# Shaping a minibinder against very short patch repair endonuclease

Our starting design was a 94-residue minibinder, modelled with three helices lying against bacterial very short patch repair endonuclease.

The target sequence: MTDTLTPAARSERMRQVRGKDTRPEMVVRRLAHRLGYRFRLHRRDLPGSPDLVFPARRAVIFVHGCFWHQHDCPRGARRPASNASYWHSKLARNVERDREARQRLESQGWRALVIWECEMRNADELSRRLTGFLGD

The starting binder: MSKKEKIEFYKDRFIFAAGELAKKVKEIGGEDLAYDLFEIVVSPLEDPEVTLAQGAKDGFDLVLEIIKAAGLEEKLKEEIANLRKAYEEFVANQ

The binder's first helix lay along target R13, Q16 and V17. Its second offered acidic side chains to target R75 and nonpolar ones to an aromatic patch of F67, W68, Y86 and W87. A binder loop reached target Y86 and K90, and the third helix followed the target loop from R78 to N83.

Every structure and binding outcome here was computed, not measured. Each round made swaps in the binder, beginning from the working design, the best one up to that point.

## Round 1

We began with E to D at position 31 and I to L at position 66, and predicted binding was essentially unchanged. The shorter acid gave up a hydrogen bond to target T22, and leucine only grazed target R78, where isoleucine had rested. Neither contact seemed decisive, and the starting design stayed.

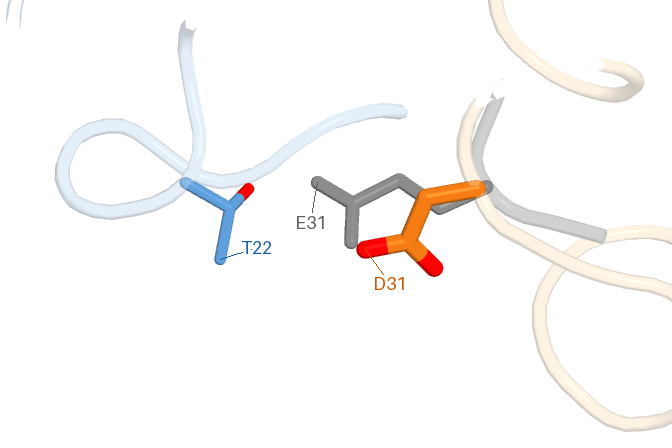
E to D at position 31 beside target T22, with the old side chain gray, the new one orange and target residues blue. Each close-up shows one of several predicted models, with close polar atoms joined by dashes; the description keeps to bonds found in a majority of the models.

## Round 2

With D to E at position 47, predicted affinity fell sharply. Aspartate had made a hydrogen bond to target Y86 and a salt bridge to target K90. Glutamate kept the bridge but merely leaned on the tyrosine. One extra methylene probably spoiled the geometry for reaching both partners, so aspartate stayed.

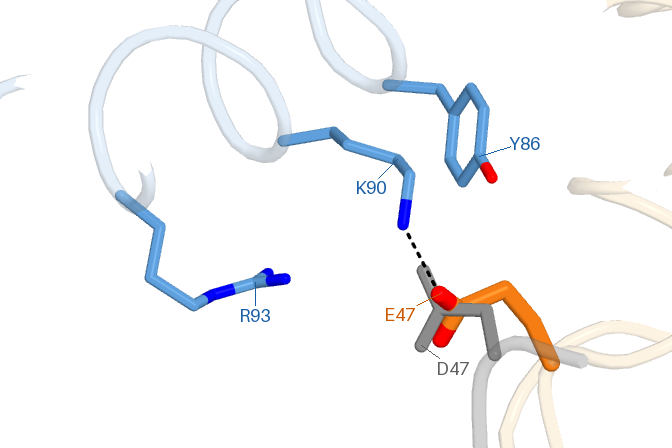
D to E at position 47, with target Y86, K90 and R93.

## Round 3

Together, P to R at position 44 and E to Q at position 65 were predicted to be severely damaging. Proline had sat against target Y86 and W87, while glutamate had hydrogen-bonded to target A81 and S82. The variant could not be placed reliably, leaving the responsible swap unclear, and both were dropped.

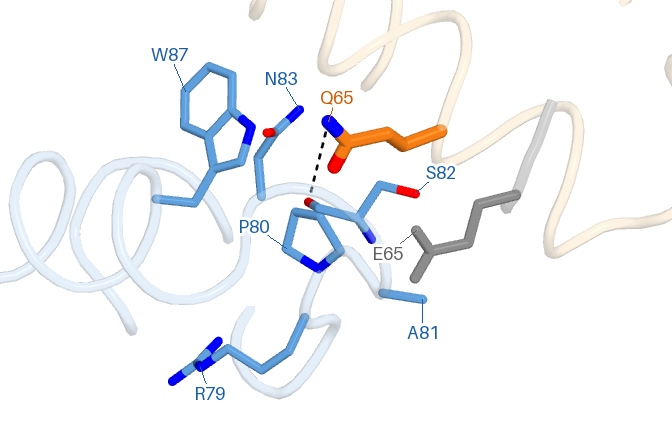
E to Q at position 65, with target R79 through N83 and W87.

## Round 4

Next came E to Q at position 20, F to Y at position 38 and D to E at position 61, a set predicted to be tolerated. Position 20 lost its salt bridge to target R13. Tyrosine still met target M14 and V17, and position 61 still hydrogen-bonded to target N83. The bridge was perhaps dispensable, or offset by new contacts elsewhere. The set was not kept.

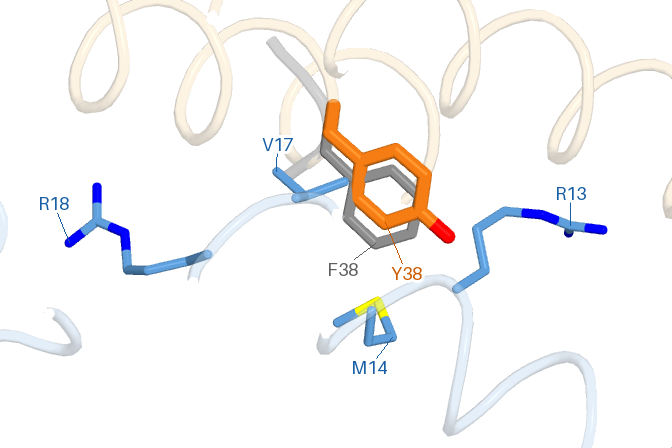
F to Y at position 38, among target R13, M14, V17 and R18.

## Round 5

Swapping P to A at position 44 left predicted binding about the same. Alanine touched target W87 but no longer Y86, against which binder D47 now settled. The proline ring was apparently not essential, though it remained in the working design.

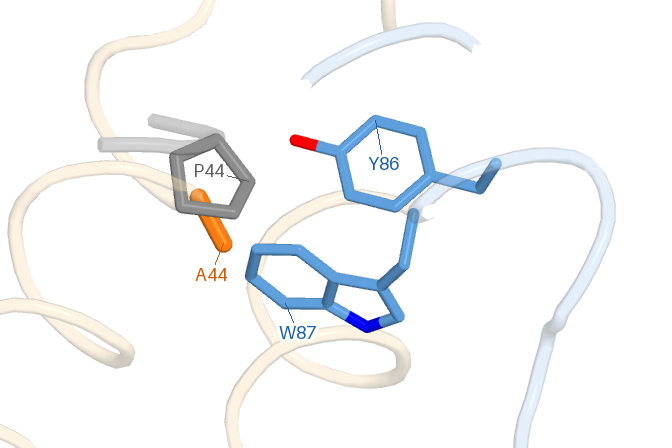
P to A at position 44, facing target Y86 and W87.

## Round 6

This round combined G to V at position 29, D to E at position 61 and A to E at position 70, and predicted binding improved. Position 29 had no lasting target contact before or after, and position 61 held its hydrogen bond to target N83. Binder E70 formed a salt bridge to target R78, which alanine could not offer.

That bridge was a plausible contributor, but no swap was tested alone, and binder I15 and D36 also gained contacts with target L5 and W68, respectively. All three swaps entered the working design.

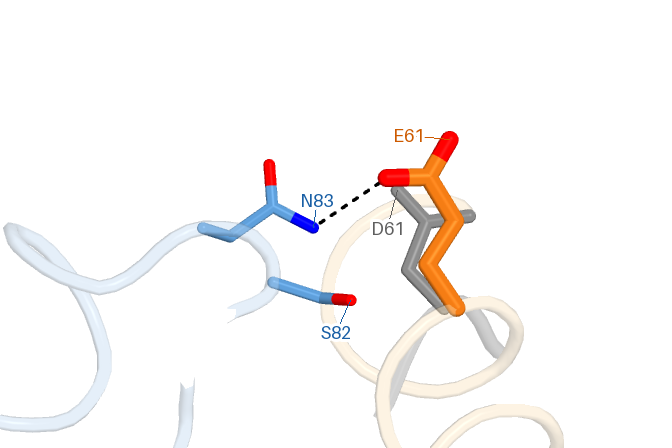
D to E at position 61, near target S82 and N83.

## Round 7

After D to N at position 32, A to P at position 34 and E to H at position 49, predicted binding was greatly reduced. No trustworthy arrangement emerged. Binder D32 had formed salt bridges with target R18 and R75, whereas the other two positions had little or no target contact. Losing that charge could have hurt, as could putting proline inside a helix. None of the swaps survived.

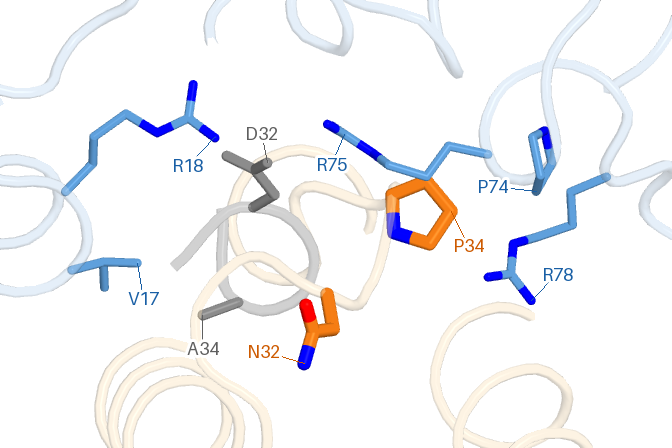
D to N at position 32 and A to P at position 34, overlaid on the earlier design's pose near target V17, R18 and R75.

## Round 8

The combination of D to M at position 12, K to L at position 23 and E to H at position 39 was predicted to weaken binding. Methionine added contact with target P7, and leucine spread across target R13, Q16 and V17. Histidine stayed against target M14 and W68 but lacked glutamate's salt bridge to R10, and binder D36 lost its hydrogen bond to target W68. The polar losses may have outweighed the extra packing, and the variant was set aside.

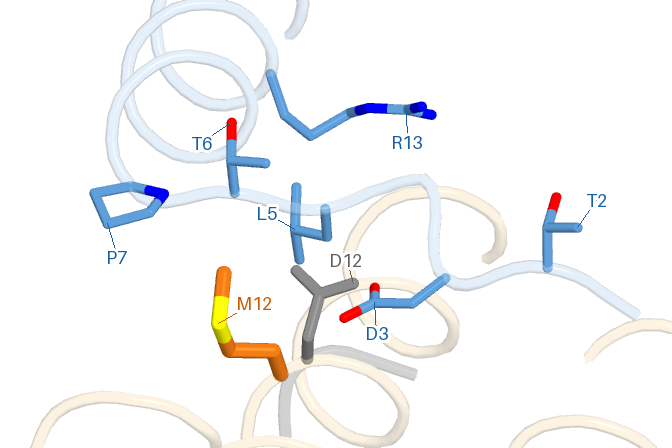
D to M at position 12, with target residues including L5, P7 and R13.

## Round 9

Then came A to L at position 22, F to I at position 38 and I to T at position 66, and predicted affinity fell steeply. The original residues had lain by target V17, M14 and R78, respectively. With no dependable model of the new complex, contacts could not explain the fall. The working design stood.

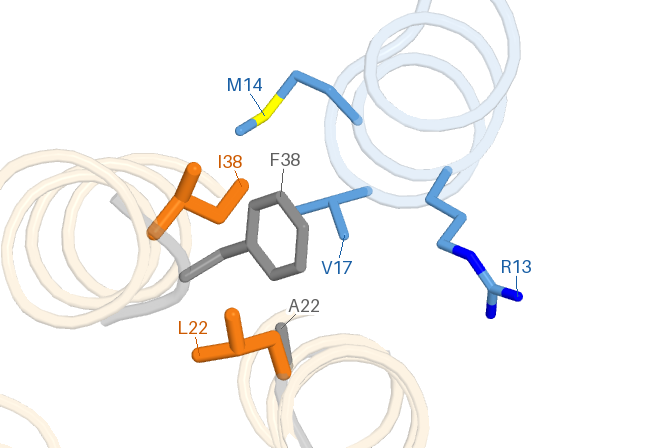
F to I at position 38 and A to L at position 22, superimposed on the earlier design's pose beside target R13, M14 and V17.

## Round 10

A lone swap, V to K at position 50, was predicted to be tolerated. Lysine rested on target Y86 as valine had, presumably through the nonpolar stretch of its side chain. Binder K26 lost a hydrogen bond to the backbone of target Q16 at no evident cost. Valine was retained.

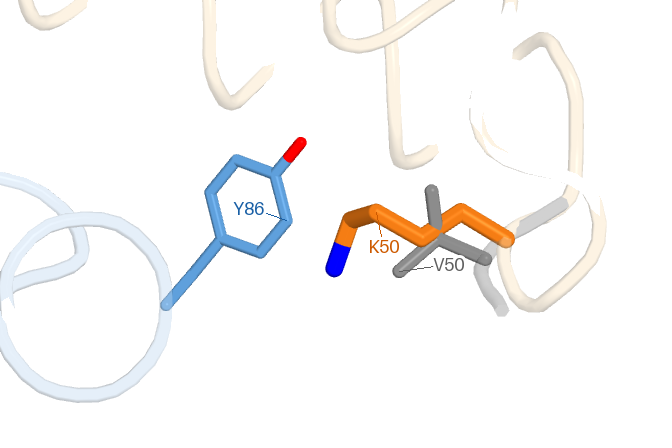
V to K at position 50, next to target Y86.

## Round 11

Pairing Y to I at position 35 with D to L at position 47 was predicted to weaken binding drastically. Tyrosine had covered target M14 and R18, and leucine could not reproduce aspartate's polar bonds to target Y86 and K90. Round 2 made position 47 a suspect, but the variant's placement was too uncertain to settle the matter. Both swaps were discarded.

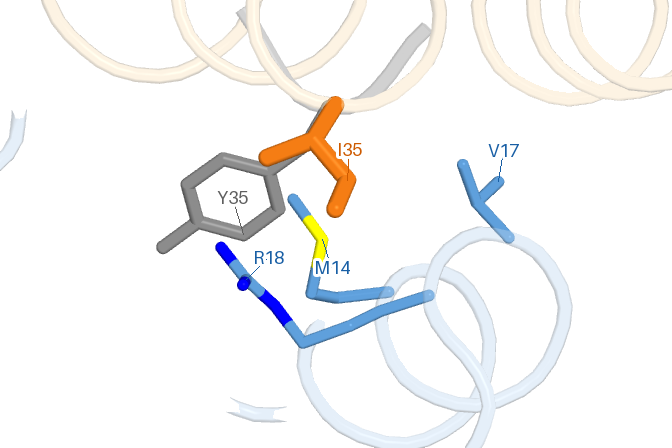
Y to I at position 35, with target M14, V17 and R18.

## Round 12

With P to F at position 44, E to Q at position 61 and L to D at position 62, predicted binding was heavily reduced, and no convincing complex appeared. Binder L62 had nestled against target P80 and W87, a likely poor home for a charge. Phenylalanine might also have crowded target Y86 and W87, and the fate of the bond from position 61 to target N83 was unknown. Nothing carried forward.

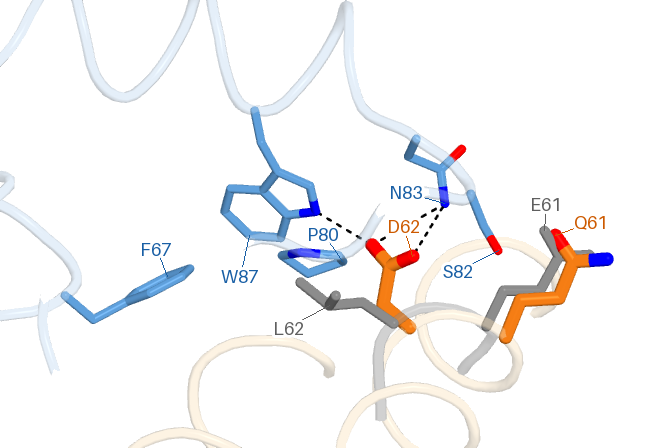
L to D at position 62 and E to Q at position 61, with target F67, P80, S82, N83 and W87.

## Round 13

For L to Q at position 33, predicted affinity held roughly level. Leucine had brushed target R78, and glutamine brushed R75 instead, while binder D32 stopped packing against that arginine. Position 33 appeared peripheral, and leucine stayed.

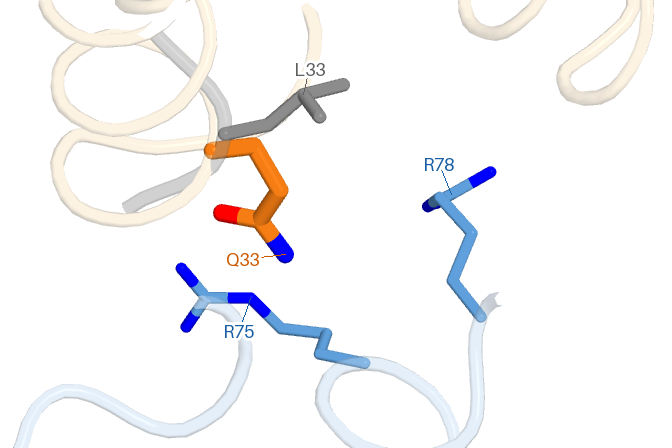
L to Q at position 33, near target R75 and R78.

## Round 14

On its own, D to I at position 58 was predicted to be advantageous. Aspartate had lain against target N83 and Y86, with a backbone hydrogen bond to W87. Isoleucine lost that bond but packed against all three, suggesting that this aromatic surface preferred a nonpolar neighbor.

Elsewhere, binder D47 gained packing with target Y86, while binder I15 lost touch with target L5 and binder D36 lost its bond to target W68. Isoleucine joined the working design.

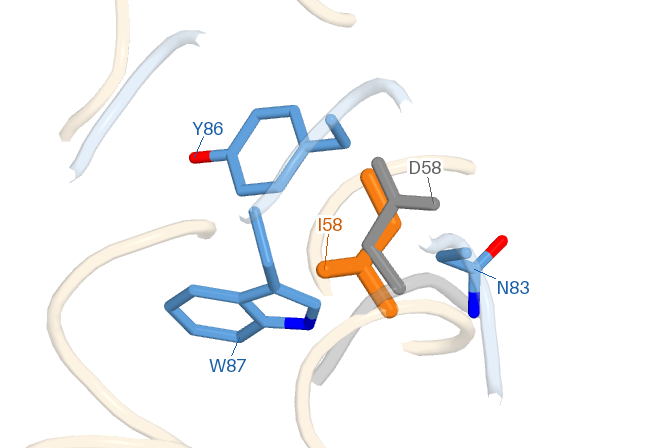
D to I at position 58, with target N83, Y86 and W87.

## Round 15

Changing A to E at position 69 made no appreciable difference to predicted binding. A position without stable target contact gained a salt bridge to target R78. Binder E70 already paired with that arginine, so a second acid may have been redundant. The swap was not adopted.

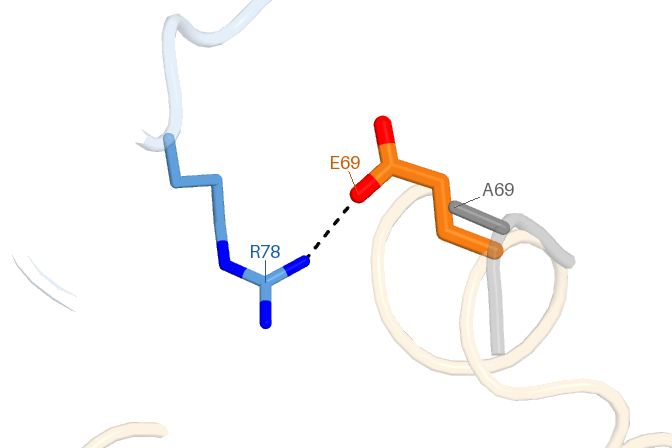
A to E at position 69, beside target R78.

## Round 16

With F to L at position 38 and E to M at position 39, predicted affinity rose. Leucine preserved the contact with target M14. Glutamate had by now been touching only target W68, whereas methionine spanned both M14 and W68, plausibly a better match for those nonpolar side chains. Binder E31 also gained a salt bridge to target R18. The swaps were not tested separately, and both were kept.

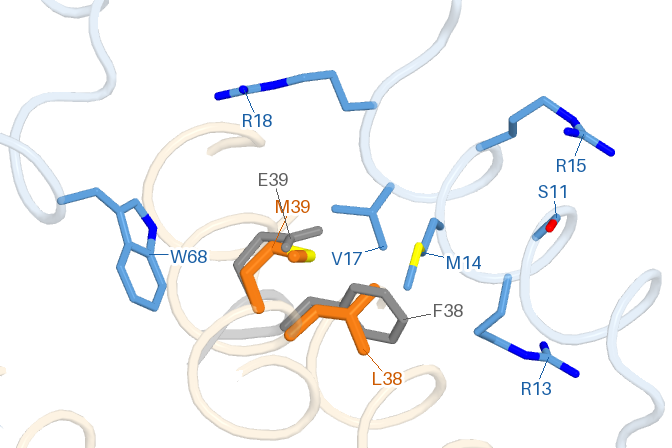
F to L at position 38 and E to M at position 39, with target residues including M14, R18 and W68.

## Round 17

Trimming I to V at position 15 left predicted binding effectively unchanged. Isoleucine, back against target L5 in the working design, gave way to a residue with no persistent contact. Binder E8 and D12 gained salt bridges to target R10, while binder E31 lost packing with target R18. These shifts may have balanced out, and isoleucine stayed.

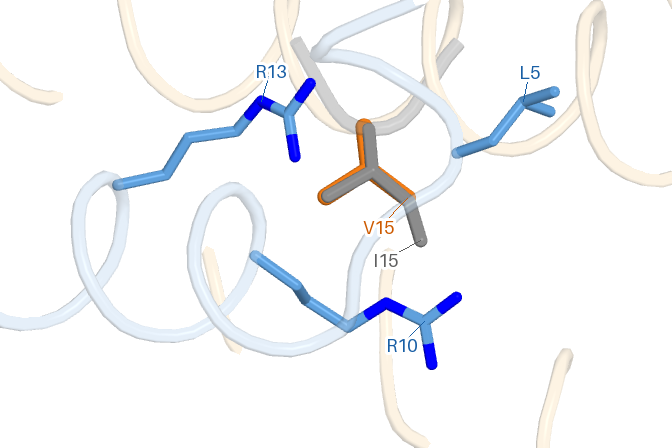
I to V at position 15, with target L5, R10 and R13.

## What the predictions favored

The best design came from round 16, with a confidently modelled interface and predicted binding far better than at the start. It carried V29, L38, M39, I58, E61 and E70.

Its sequence: MSKKEKIEFYKDRFIFAAGELAKKVKEIVGEDLAYDLLMIVVSPLEDPEVTLAQGAKIGFELVLEIIKAEGLEEKLKEEIANLRKAYEEFVANQ

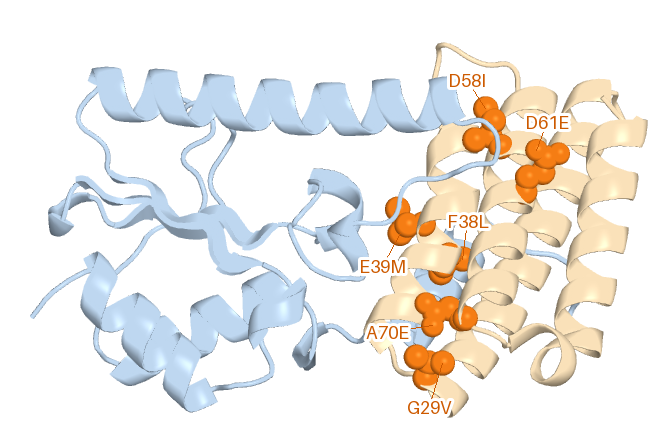
The whole final complex, with the target pale blue, the binder pale orange and side chains that differ from the start as orange spheres.

The predictions favored a nonpolar center. Binder I40, P44, I58 and L62 covered the target's aromatic patch, with position 58 giving the clearest evidence for a hydrophobic side chain. Binder L38 and M39 extended that surface to target M14, and binder Y35 lay over target V17 and R18.

Around that center, the favored design placed acids. Binder E31, D32 and D36 faced a group of target arginines, R18, R75 and R121, and binder E70 paired with target R78. Binder E61 and E65 hydrogen-bonded to the target loop from A81 to N83. At position 47, the predictions preferred the short reach of aspartate for engaging target Y86 and K90.

They argued most directly against lengthening D47. More tentatively, since these swaps came in groups, they discouraged a charge at position 62, bulk at 44, proline at 34, and removing the acids at 32, 47 or 65. An added contact was not enough by itself: a second acid for target R78 brought no predicted gain.